Target, a response regulator transcription factor from Segatella copri: MLADLKDEEKDMAVNLLSRLRPEQQQNILERAAEQLKTSELSKKAWDLVCADLTNSERVICQMVLEGKMLKEICNELNKSESNITSQRSHIRKKLNMDRKDDLRRELEKRFYEARNSLEA

Starting binder, a 64-residue minibinder: PNFHFKVSEKIFMQSPIGILLLLVGEELLEEYENTTDPKKKKELEKKLKETEKEMKEFVKKMLQ

The two are predicted to dock like this:
């Protein structure tokens, strides 16, 4: 973790850790490294799930995973329901989904599988 | 982890410094709440204010 930091960031990290009792510093550093690893794995897994998607389709998938409904997605992206529905259809085709499959559940499944694959 | 966490928390989790800010801040706050010694409480309050200021600066930098 610290080895990957630029010199300015190393100084800041040391300063932050120095605010804690010495017995806490190693534990916090280990927890930070674990969370960073989890965040990096999640980003790589998401890139795998979305490999064939356009940038617009990727944003829609992120909003679907966050639990946002059609109207909310339309409002945030300033797009019509017809436009978002068409893009969701293209996403489903690119992911080879059956008509009955739920997009949010499929994205969660693929994300879980991708992350597990990367942890091996 | 849950995809419903707030944007500001997500910003911190994408960077080593952001993660350290969150974890150090949480630890200092817990220690502050569990400490009864007035001198120690003041010391922790000063450290918390420094950390909070840096968290705000970090968010501004990431949103540029």
């Amino acid at each position: 973790m610290l080895a990957d930091l630029k010199d300015e960031e190393k100084d800041m990290a040391v300063n932050l850790l120095s605010r804690l009792r010495p017995e806490q510093q190693q534990n916090i550093l280990e927890r930070a490294a674990e969370q960073l690893k989890t965040s990096e794995l999640s980003k790589k897994a998401w890139d795998l799930v979305c490999a064939d998607l356009t940038n617009s389709e990727r944003v829609i998938c992120q909003m679907v995973l966050e639990g946002k409904m059609l109207k909310e997605i339309c409002n945030e992206l300033n797009k019509s329901e017809s436009n978002i529905t068409s893009q969701r259809s293209h996403i489903r085709k690119k992911l080879n989904m059956d008509r009955k499959d739920d997009l949010r559940r499929e994205l969660e499944k693929r994300f879980y599988e991708a992350r597990n694959s990367l942890e091996a | 982890p849950n995809f419903h966490f707030k944007v500001s928390e997500k910003i911190f989790m994408q960077s080593p410094i952001g993660i350290l800010l969150l974890l150090v801040g949480e630890e200092l706050l817990e220690e502050y709440e569990n400490t009864t010694d007035p001198k120690k409480k003041k010391e922790l309050e000063k450290k918390l204010k420094e950390t909070e200021k840096e968290m705000k600066e970090f968010v501004k930098k990431m949103l540029q």

The starting site is a largely nonpolar face of the target's helices, including Met12, Ala13, Leu16, Leu20, Ile28, Ala32 and Leu36. The binder lays its second helix along this face, while its third helix meets target Arg19. All structures and outcomes are computed rather than measured, with the effect of each sequence change inferred from a predicted complex. Swaps refer to binder residues, and each variant is compared with the template, the best design so far, which is replaced only when a variant improves on it.

The Phe3→Ala/Leu20→Pro variant is predicted to bind far more weakly than the template. Binder Phe3 has no steady contact, whereas binder Leu20 rests against target Met1, Ala13 and Ala32. The variant yields no reliable pose. Proline probably both removes that packing and disrupts the second helix, though its effect is not isolated.

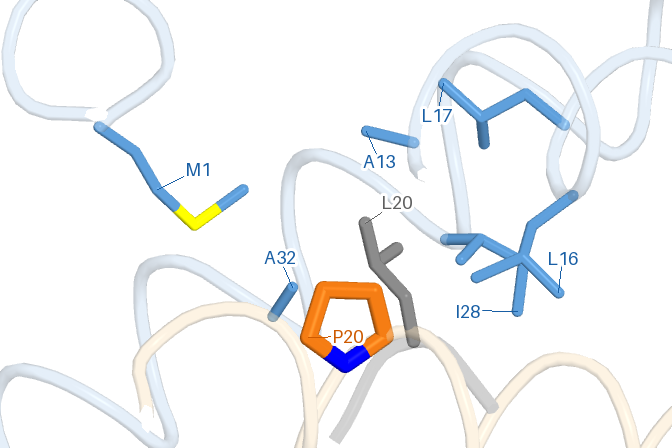
Leu20→Pro near target Met1, Ala13 and Ala32, with the old side chain gray, the new one orange and target residues blue. Here and below, any dashes link polar atoms that lie close in one sampled model; the text goes by what most predictions agree on, which may be fewer bonds.

With Glu31→Pro/Thr51→Gln in place, predicted binding is much weaker. In the template, binder Glu31 forms a salt bridge with target Arg21, and binder Thr51 hydrogen-bonds to target Arg19. The variant cannot be placed with confidence. Another helical proline is a plausible cause, but the longer glutamine may also fit poorly.

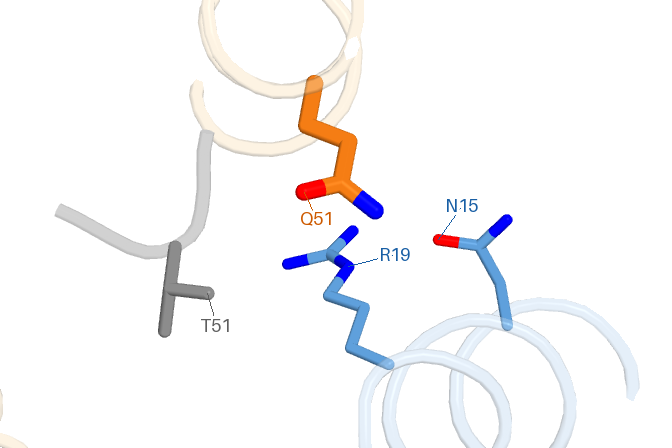
Thr51→Gln beside target Asn15 and Arg19, with the variant laid onto the template's pose.

The binder carrying Pro16→Ala/Glu31→Asp roughly matches the template in the prediction. Alanine only grazes target Leu5 and Leu36, which the proline packed against. Aspartate keeps the salt bridge to target Arg21 and adds a hydrogen bond to target Gln24, suggesting that a shorter acid serves here.

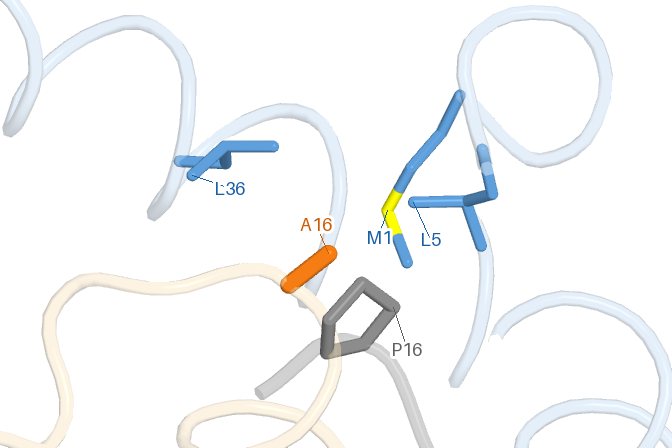
Pro16→Ala with target Met1, Leu5 and Leu36.

Carrying Phe3→Tyr/Val24→Ala, the binder is expected to bind like the template. Neither aromatic residue at position 3 holds a contact. Binder Val24 touches target Leu16 and Leu20, while alanine retains only Leu16, and binder Leu20 also loses some packing. Position 24 apparently tolerates a smaller nonpolar group.

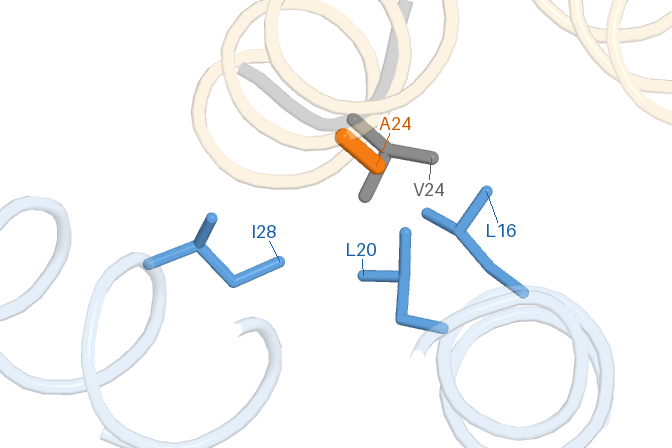
Val24→Ala with target Leu16, Leu20 and Ile28.

The His4→Phe/Gln14→Leu variant is modelled as neither stronger nor weaker. Unlike the histidine, binder Phe4 reaches target Leu65 and Phe111, while position 14 gives up a faint contact with target Ser39. Binder Lys10 gains a salt bridge to target Glu66, yet these additions bring no evident benefit.

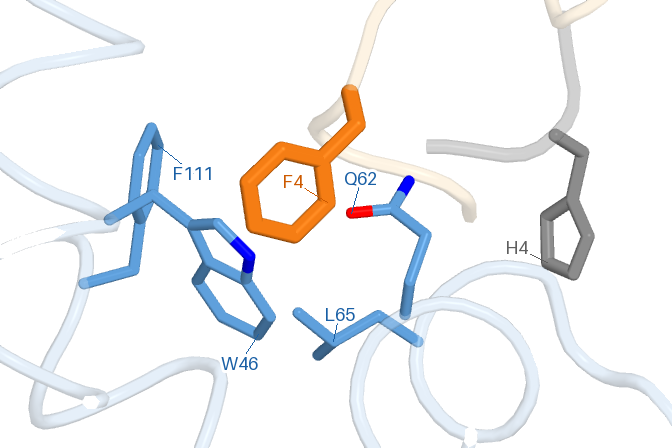
His4→Phe among target Trp46, Gln62, Leu65 and Phe111, with the old binder laid onto the new pose.

With Met13→Ile/Val24→Ile, predicted binding stays about the same. Position 13 keeps its hydrogen bond to target Ser39, which uses the backbone and so needs no particular side chain. Binder Ile24 adds target Leu17 and Ile28 to the valine's partners, but neighboring binder residues lose packing, perhaps cancelling the gain.

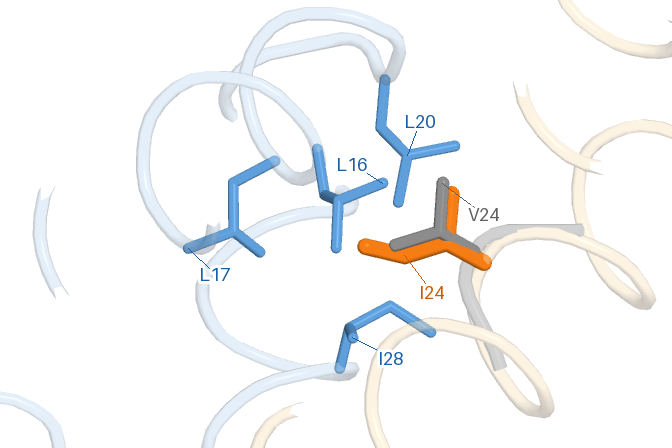
Val24→Ile with target Leu16, Leu17, Leu20 and Ile28.

The binder bearing Val24→Leu/Lys47→Arg falls far short of the template in predicted binding. Binder Leu24 keeps the valine's partners and also touches target Arg19. Binder Lys47 had packed against that arginine and hydrogen-bonded to its backbone, but Arg47 scarcely reaches it. Binder Leu21 and Glu27 lose packing too. Leucine's different branching may displace its neighbors, or the two arginines may sit poorly together.

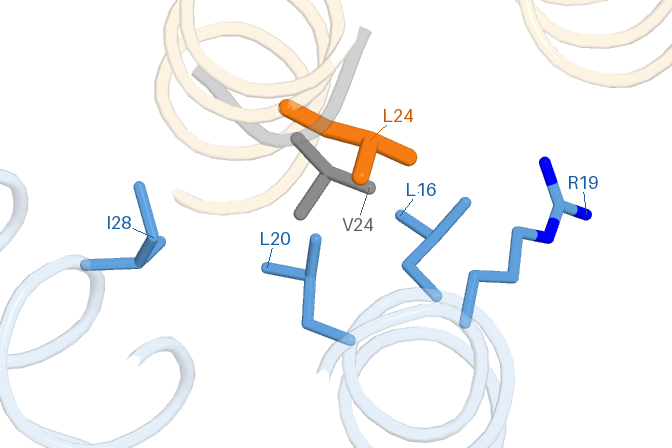
Val24→Leu with target Leu16, Arg19, Leu20 and Ile28.

Carrying Leu20→Ala/Glu27→Lys, the binder is predicted to bind far worse. Binder Ala20 loses the leucine's contacts and merely brushes target Leu16. Binder Lys27 still lies against target Leu20 and Gln24 but lacks the glutamate's hydrogen bond to Gln24. An underfilled nonpolar site and a positive charge near target Arg31 could both contribute.

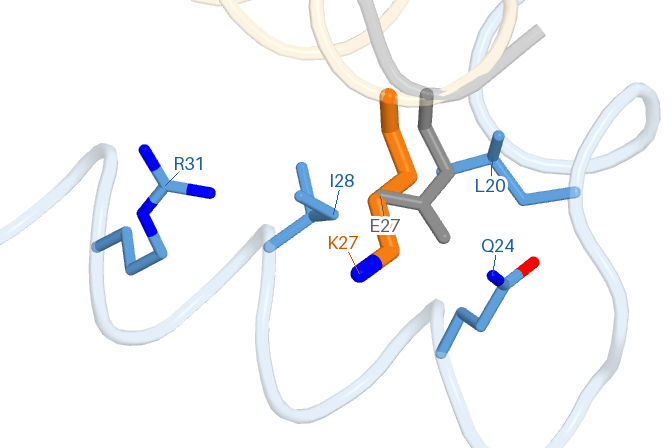
Glu27→Lys with target Leu20, Gln24, Ile28 and Arg31.

The Leu20→Met/Leu28→Phe variant is the weaker binder in the prediction. Binder Met20 keeps target Met1 but trades Ala13 and Ala32 for Leu17, Ile28 and Leu29. Binder Phe28 covers target Arg19 and Leu20 as the leucine did, while binder Glu27 and Lys47 lose packing. Both swaps preserve nonpolar character, so shape seems to matter as well.

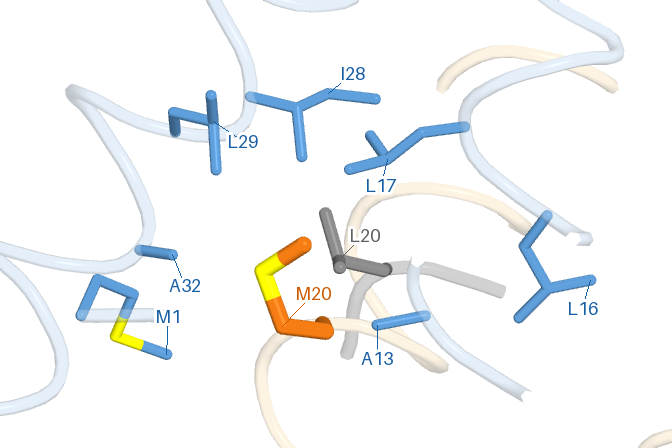
Leu20→Met among target Met1, Ala13, Leu17, Ile28, Leu29 and Ala32.

With Ile17→Asn/Lys47→Trp, computed binding is about level with the template. Binder Ile17 packs against target Glu9, Met12 and Ala13; asparagine keeps Met12 and hydrogen-bonds to the Glu9 backbone, which may offset the lost packing. Binder Trp47 still lies against target Arg19 without the lysine's hydrogen bond, and binder Glu50 loses its salt bridge to that arginine. Neither bond appears essential.

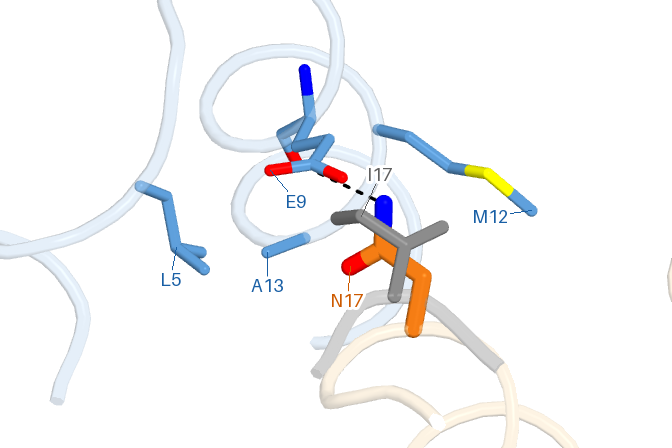
Ile17→Asn with target Leu5, Glu9, Met12 and Ala13.

The binder with Glu27→Pro/Leu28→Phe greatly underperforms the template in the prediction. Binder Pro27 touches target Leu20 and Ile28 but loses Gln24, while binder Phe28 retains the leucine's partners. The pose shifts, breaking the salt bridge from binder Glu31 to target Arg21. Proline may distort the helix, although Phe28, also present in an earlier weakened variant, could share the blame.

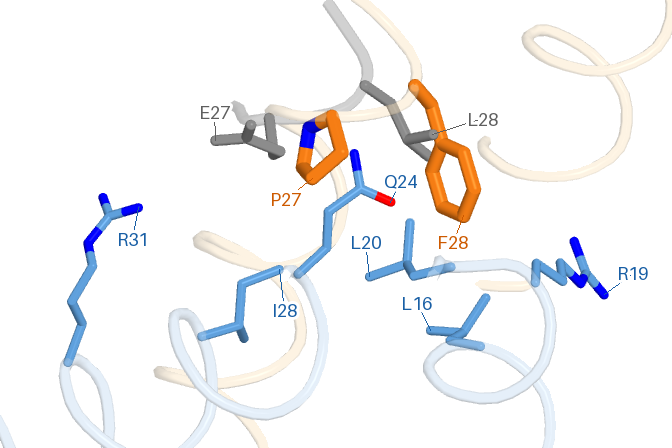
Glu27→Pro/Leu28→Phe with target Arg19, Leu20, Gln24 and Ile28.

Carrying Ile19→Val/Val24→Arg, the binder is expected to bind much worse, and no dependable pose emerges. Binder Ile19 normally packs against target Ala32, Gln35 and Leu36, and valine offers less surface for this. The likelier problem is arginine, which brings a long, charged side chain to a position facing target Leu16 and Leu20.

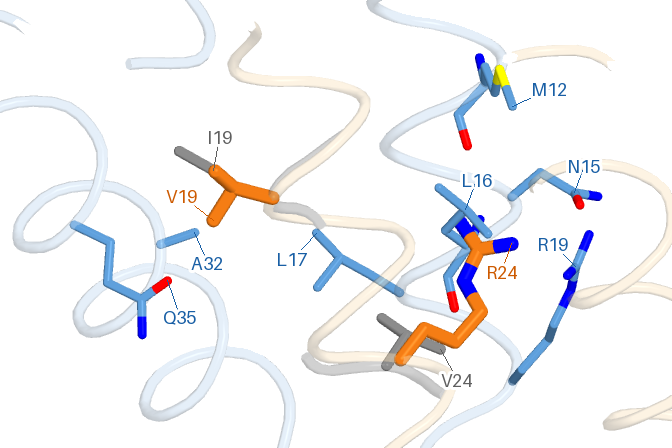
Ile19→Val/Val24→Arg near target Leu16, Arg19, Ala32 and Gln35, with the variant laid onto the template's pose.

The Ile19→Gln/Leu20→Tyr variant is modelled as a far weaker binder. It too lacks a credible pose, so its contacts cannot be read. Both original side chains pack against target Ala32 in the nonpolar face, where a polar amide and a bulky phenol would plausibly fit badly.

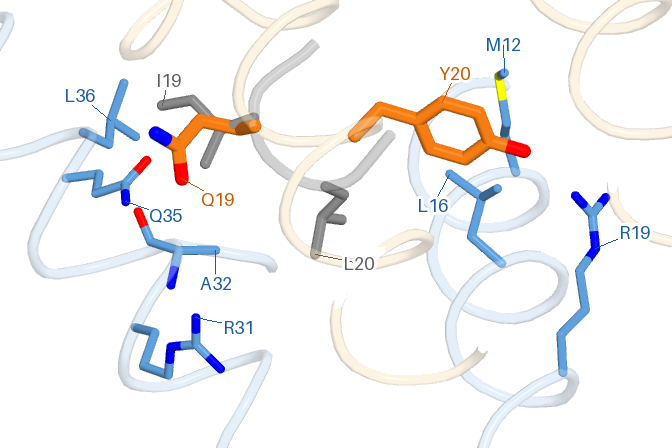
Ile19→Gln/Leu20→Tyr near target Leu16, Ala32, Gln35 and Leu36, with the variant laid onto the template's pose.

With Val7→Phe/Leu63→Ala, predicted binding is stronger, and this variant becomes the template. Neither original residue has a steady contact. Binder Phe7 only skims target Glu66, Lys68 and Glu76, but binder Ala63 packs against target Val59 and forms a backbone-to-backbone hydrogen bond with target Ser56. Binder Lys6 now hydrogen-bonds to target Lys68, and binder Ser8 and Glu9 to target Glu66, while the bond to target Ser39 is lost. Together the swaps engage a second patch, perhaps because the smaller alanine permits a closer approach.

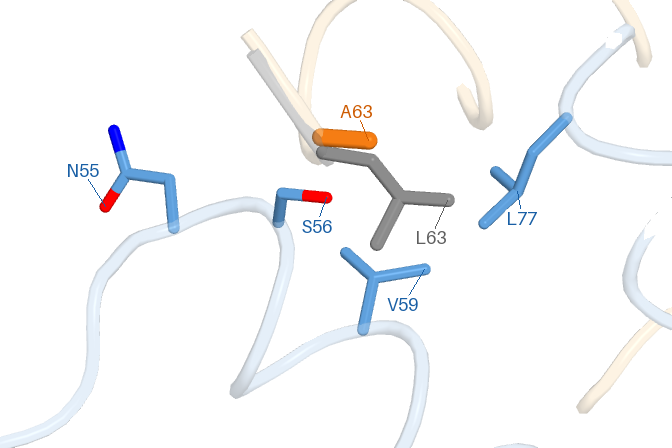
Leu63→Ala with target Asn55, Ser56, Val59 and Leu77, with the old binder laid onto the new pose.

The binder adding Ile11→Val/Glu50→Gln outperforms the template in the prediction, and both swaps are carried forward. Binder Ile11 touches target Gln62 and Met63; valine keeps only Gln62, while binder Ser8 now packs against Met63 and binder Gln14 against target Lys43. Binder Gln50 gives up the glutamate's salt bridge and barely reaches target Arg19. The swapped residues both lose contacts, so the gain is not directly explained, though the first helix may settle better.

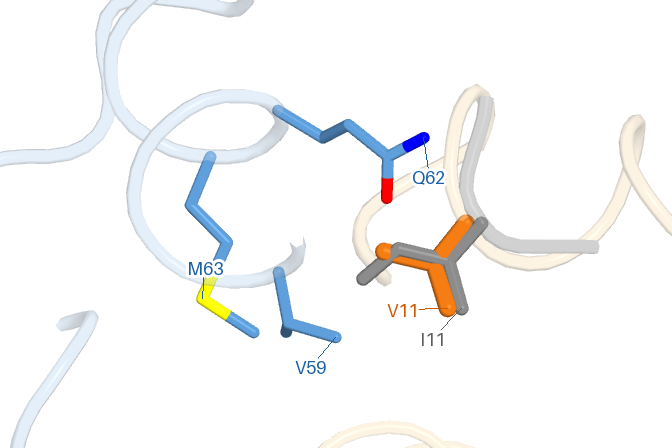
Ile11→Val with target Val59, Gln62 and Met63.

Carrying Lys10→Glu/Ala63→Leu, the binder is predicted to bind far worse. In the template, binder Lys10 packs against target Gln62, Leu65 and Glu66, and its backbone hydrogen-bonds to Glu66. Neither binder Glu10 nor the restored Leu63 holds any contact, and binder Ser8 and Glu9 also release target Glu66. Charge repulsion from that glutamate, renewed bulk at position 63, or both may detach the second patch.

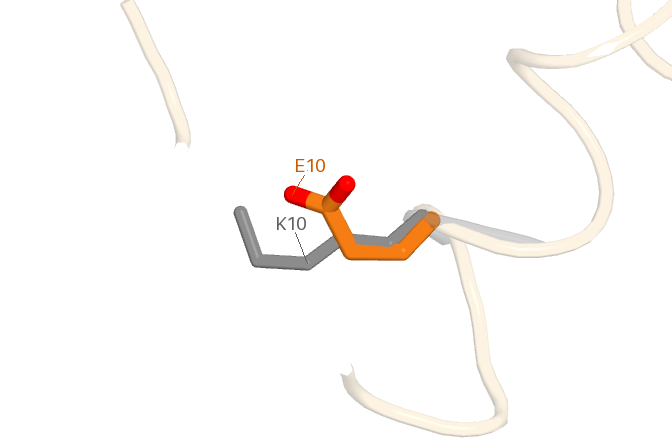
Lys10→Glu, with the old binder laid onto the new pose and no target residue close enough to draw.

The Lys6→Gly/Met13→Leu variant is computed to be about as strong as the template. Binder Gly6 loses the lysine's backbone hydrogen bond to target Lys68 and only brushes that residue and Glu76. Binder Leu13 packs against target Gln35 just as methionine does. Both positions appear tolerant.

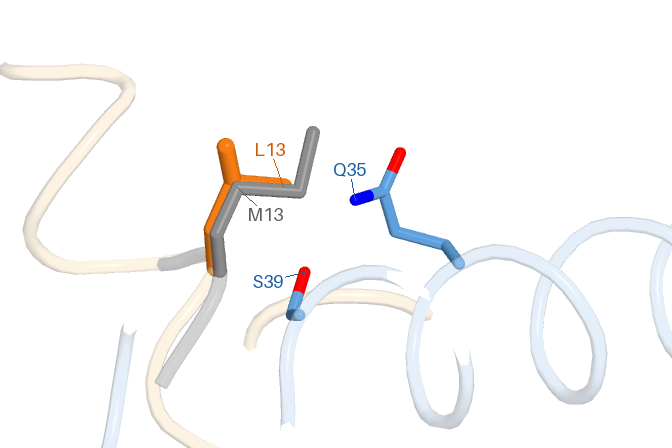
Met13→Leu with target Gln35 and Ser39.

The best design carries Val7→Phe/Ile11→Val/Glu50→Gln/Leu63→Ala. It has a confidently modelled interface and is predicted to bind far better than the starting binder.

Its sequence is: PNFHFKFSEKVFMQSPIGILLLLVGEELLEEYENTTDPKKKKELEKKLKQTEKEMKEFVKKMAQ

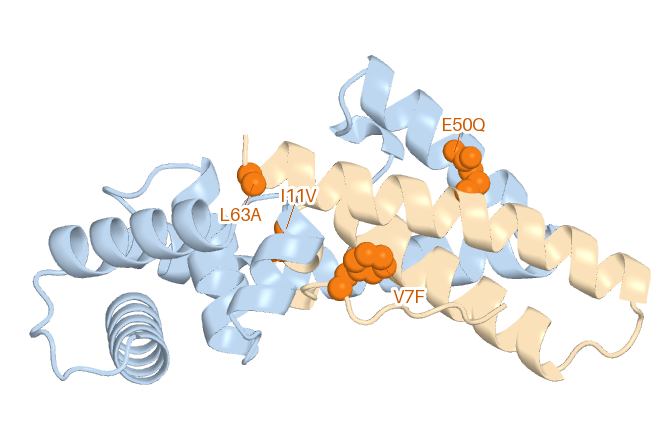
The whole final complex, with the target pale blue, the binder pale orange and side chains that differ from the start as orange spheres.

Because every variant combines swaps, preferences at single positions remain inferences. The predictions favor an intact second helix presenting binder Ile19, Leu20, Leu21, Leu23 and Leu28 to the target's nonpolar face. Leucine at binder position 20 looks especially important, since every variant replacing it fares worse. Position 24 accepts alanine, valine or isoleucine. At the polar rim, the predictions favor binder Glu27 near target Gln24 and Arg31, and an acid at position 31 for target Arg21. Binder Lys47, Thr51 and Glu54 surround target Arg19, although position 47 tolerates tryptophan and position 50 needs no charge.

The predicted gains accompany contact with a second patch, spanning target Asn55 to Lys68. There the favored combination is Phe7, Ser8, Lys10 and Val11 near the binder's start, with a small Ala63 near its end. The changes to avoid, as far as the paired swaps show, are proline in the middle or late second helix, charged or bulky polar groups on the nonpolar face, Leu24 with Arg47, phenylalanine at 28, lysine at 27, and an acid at 10 combined with leucine at 63.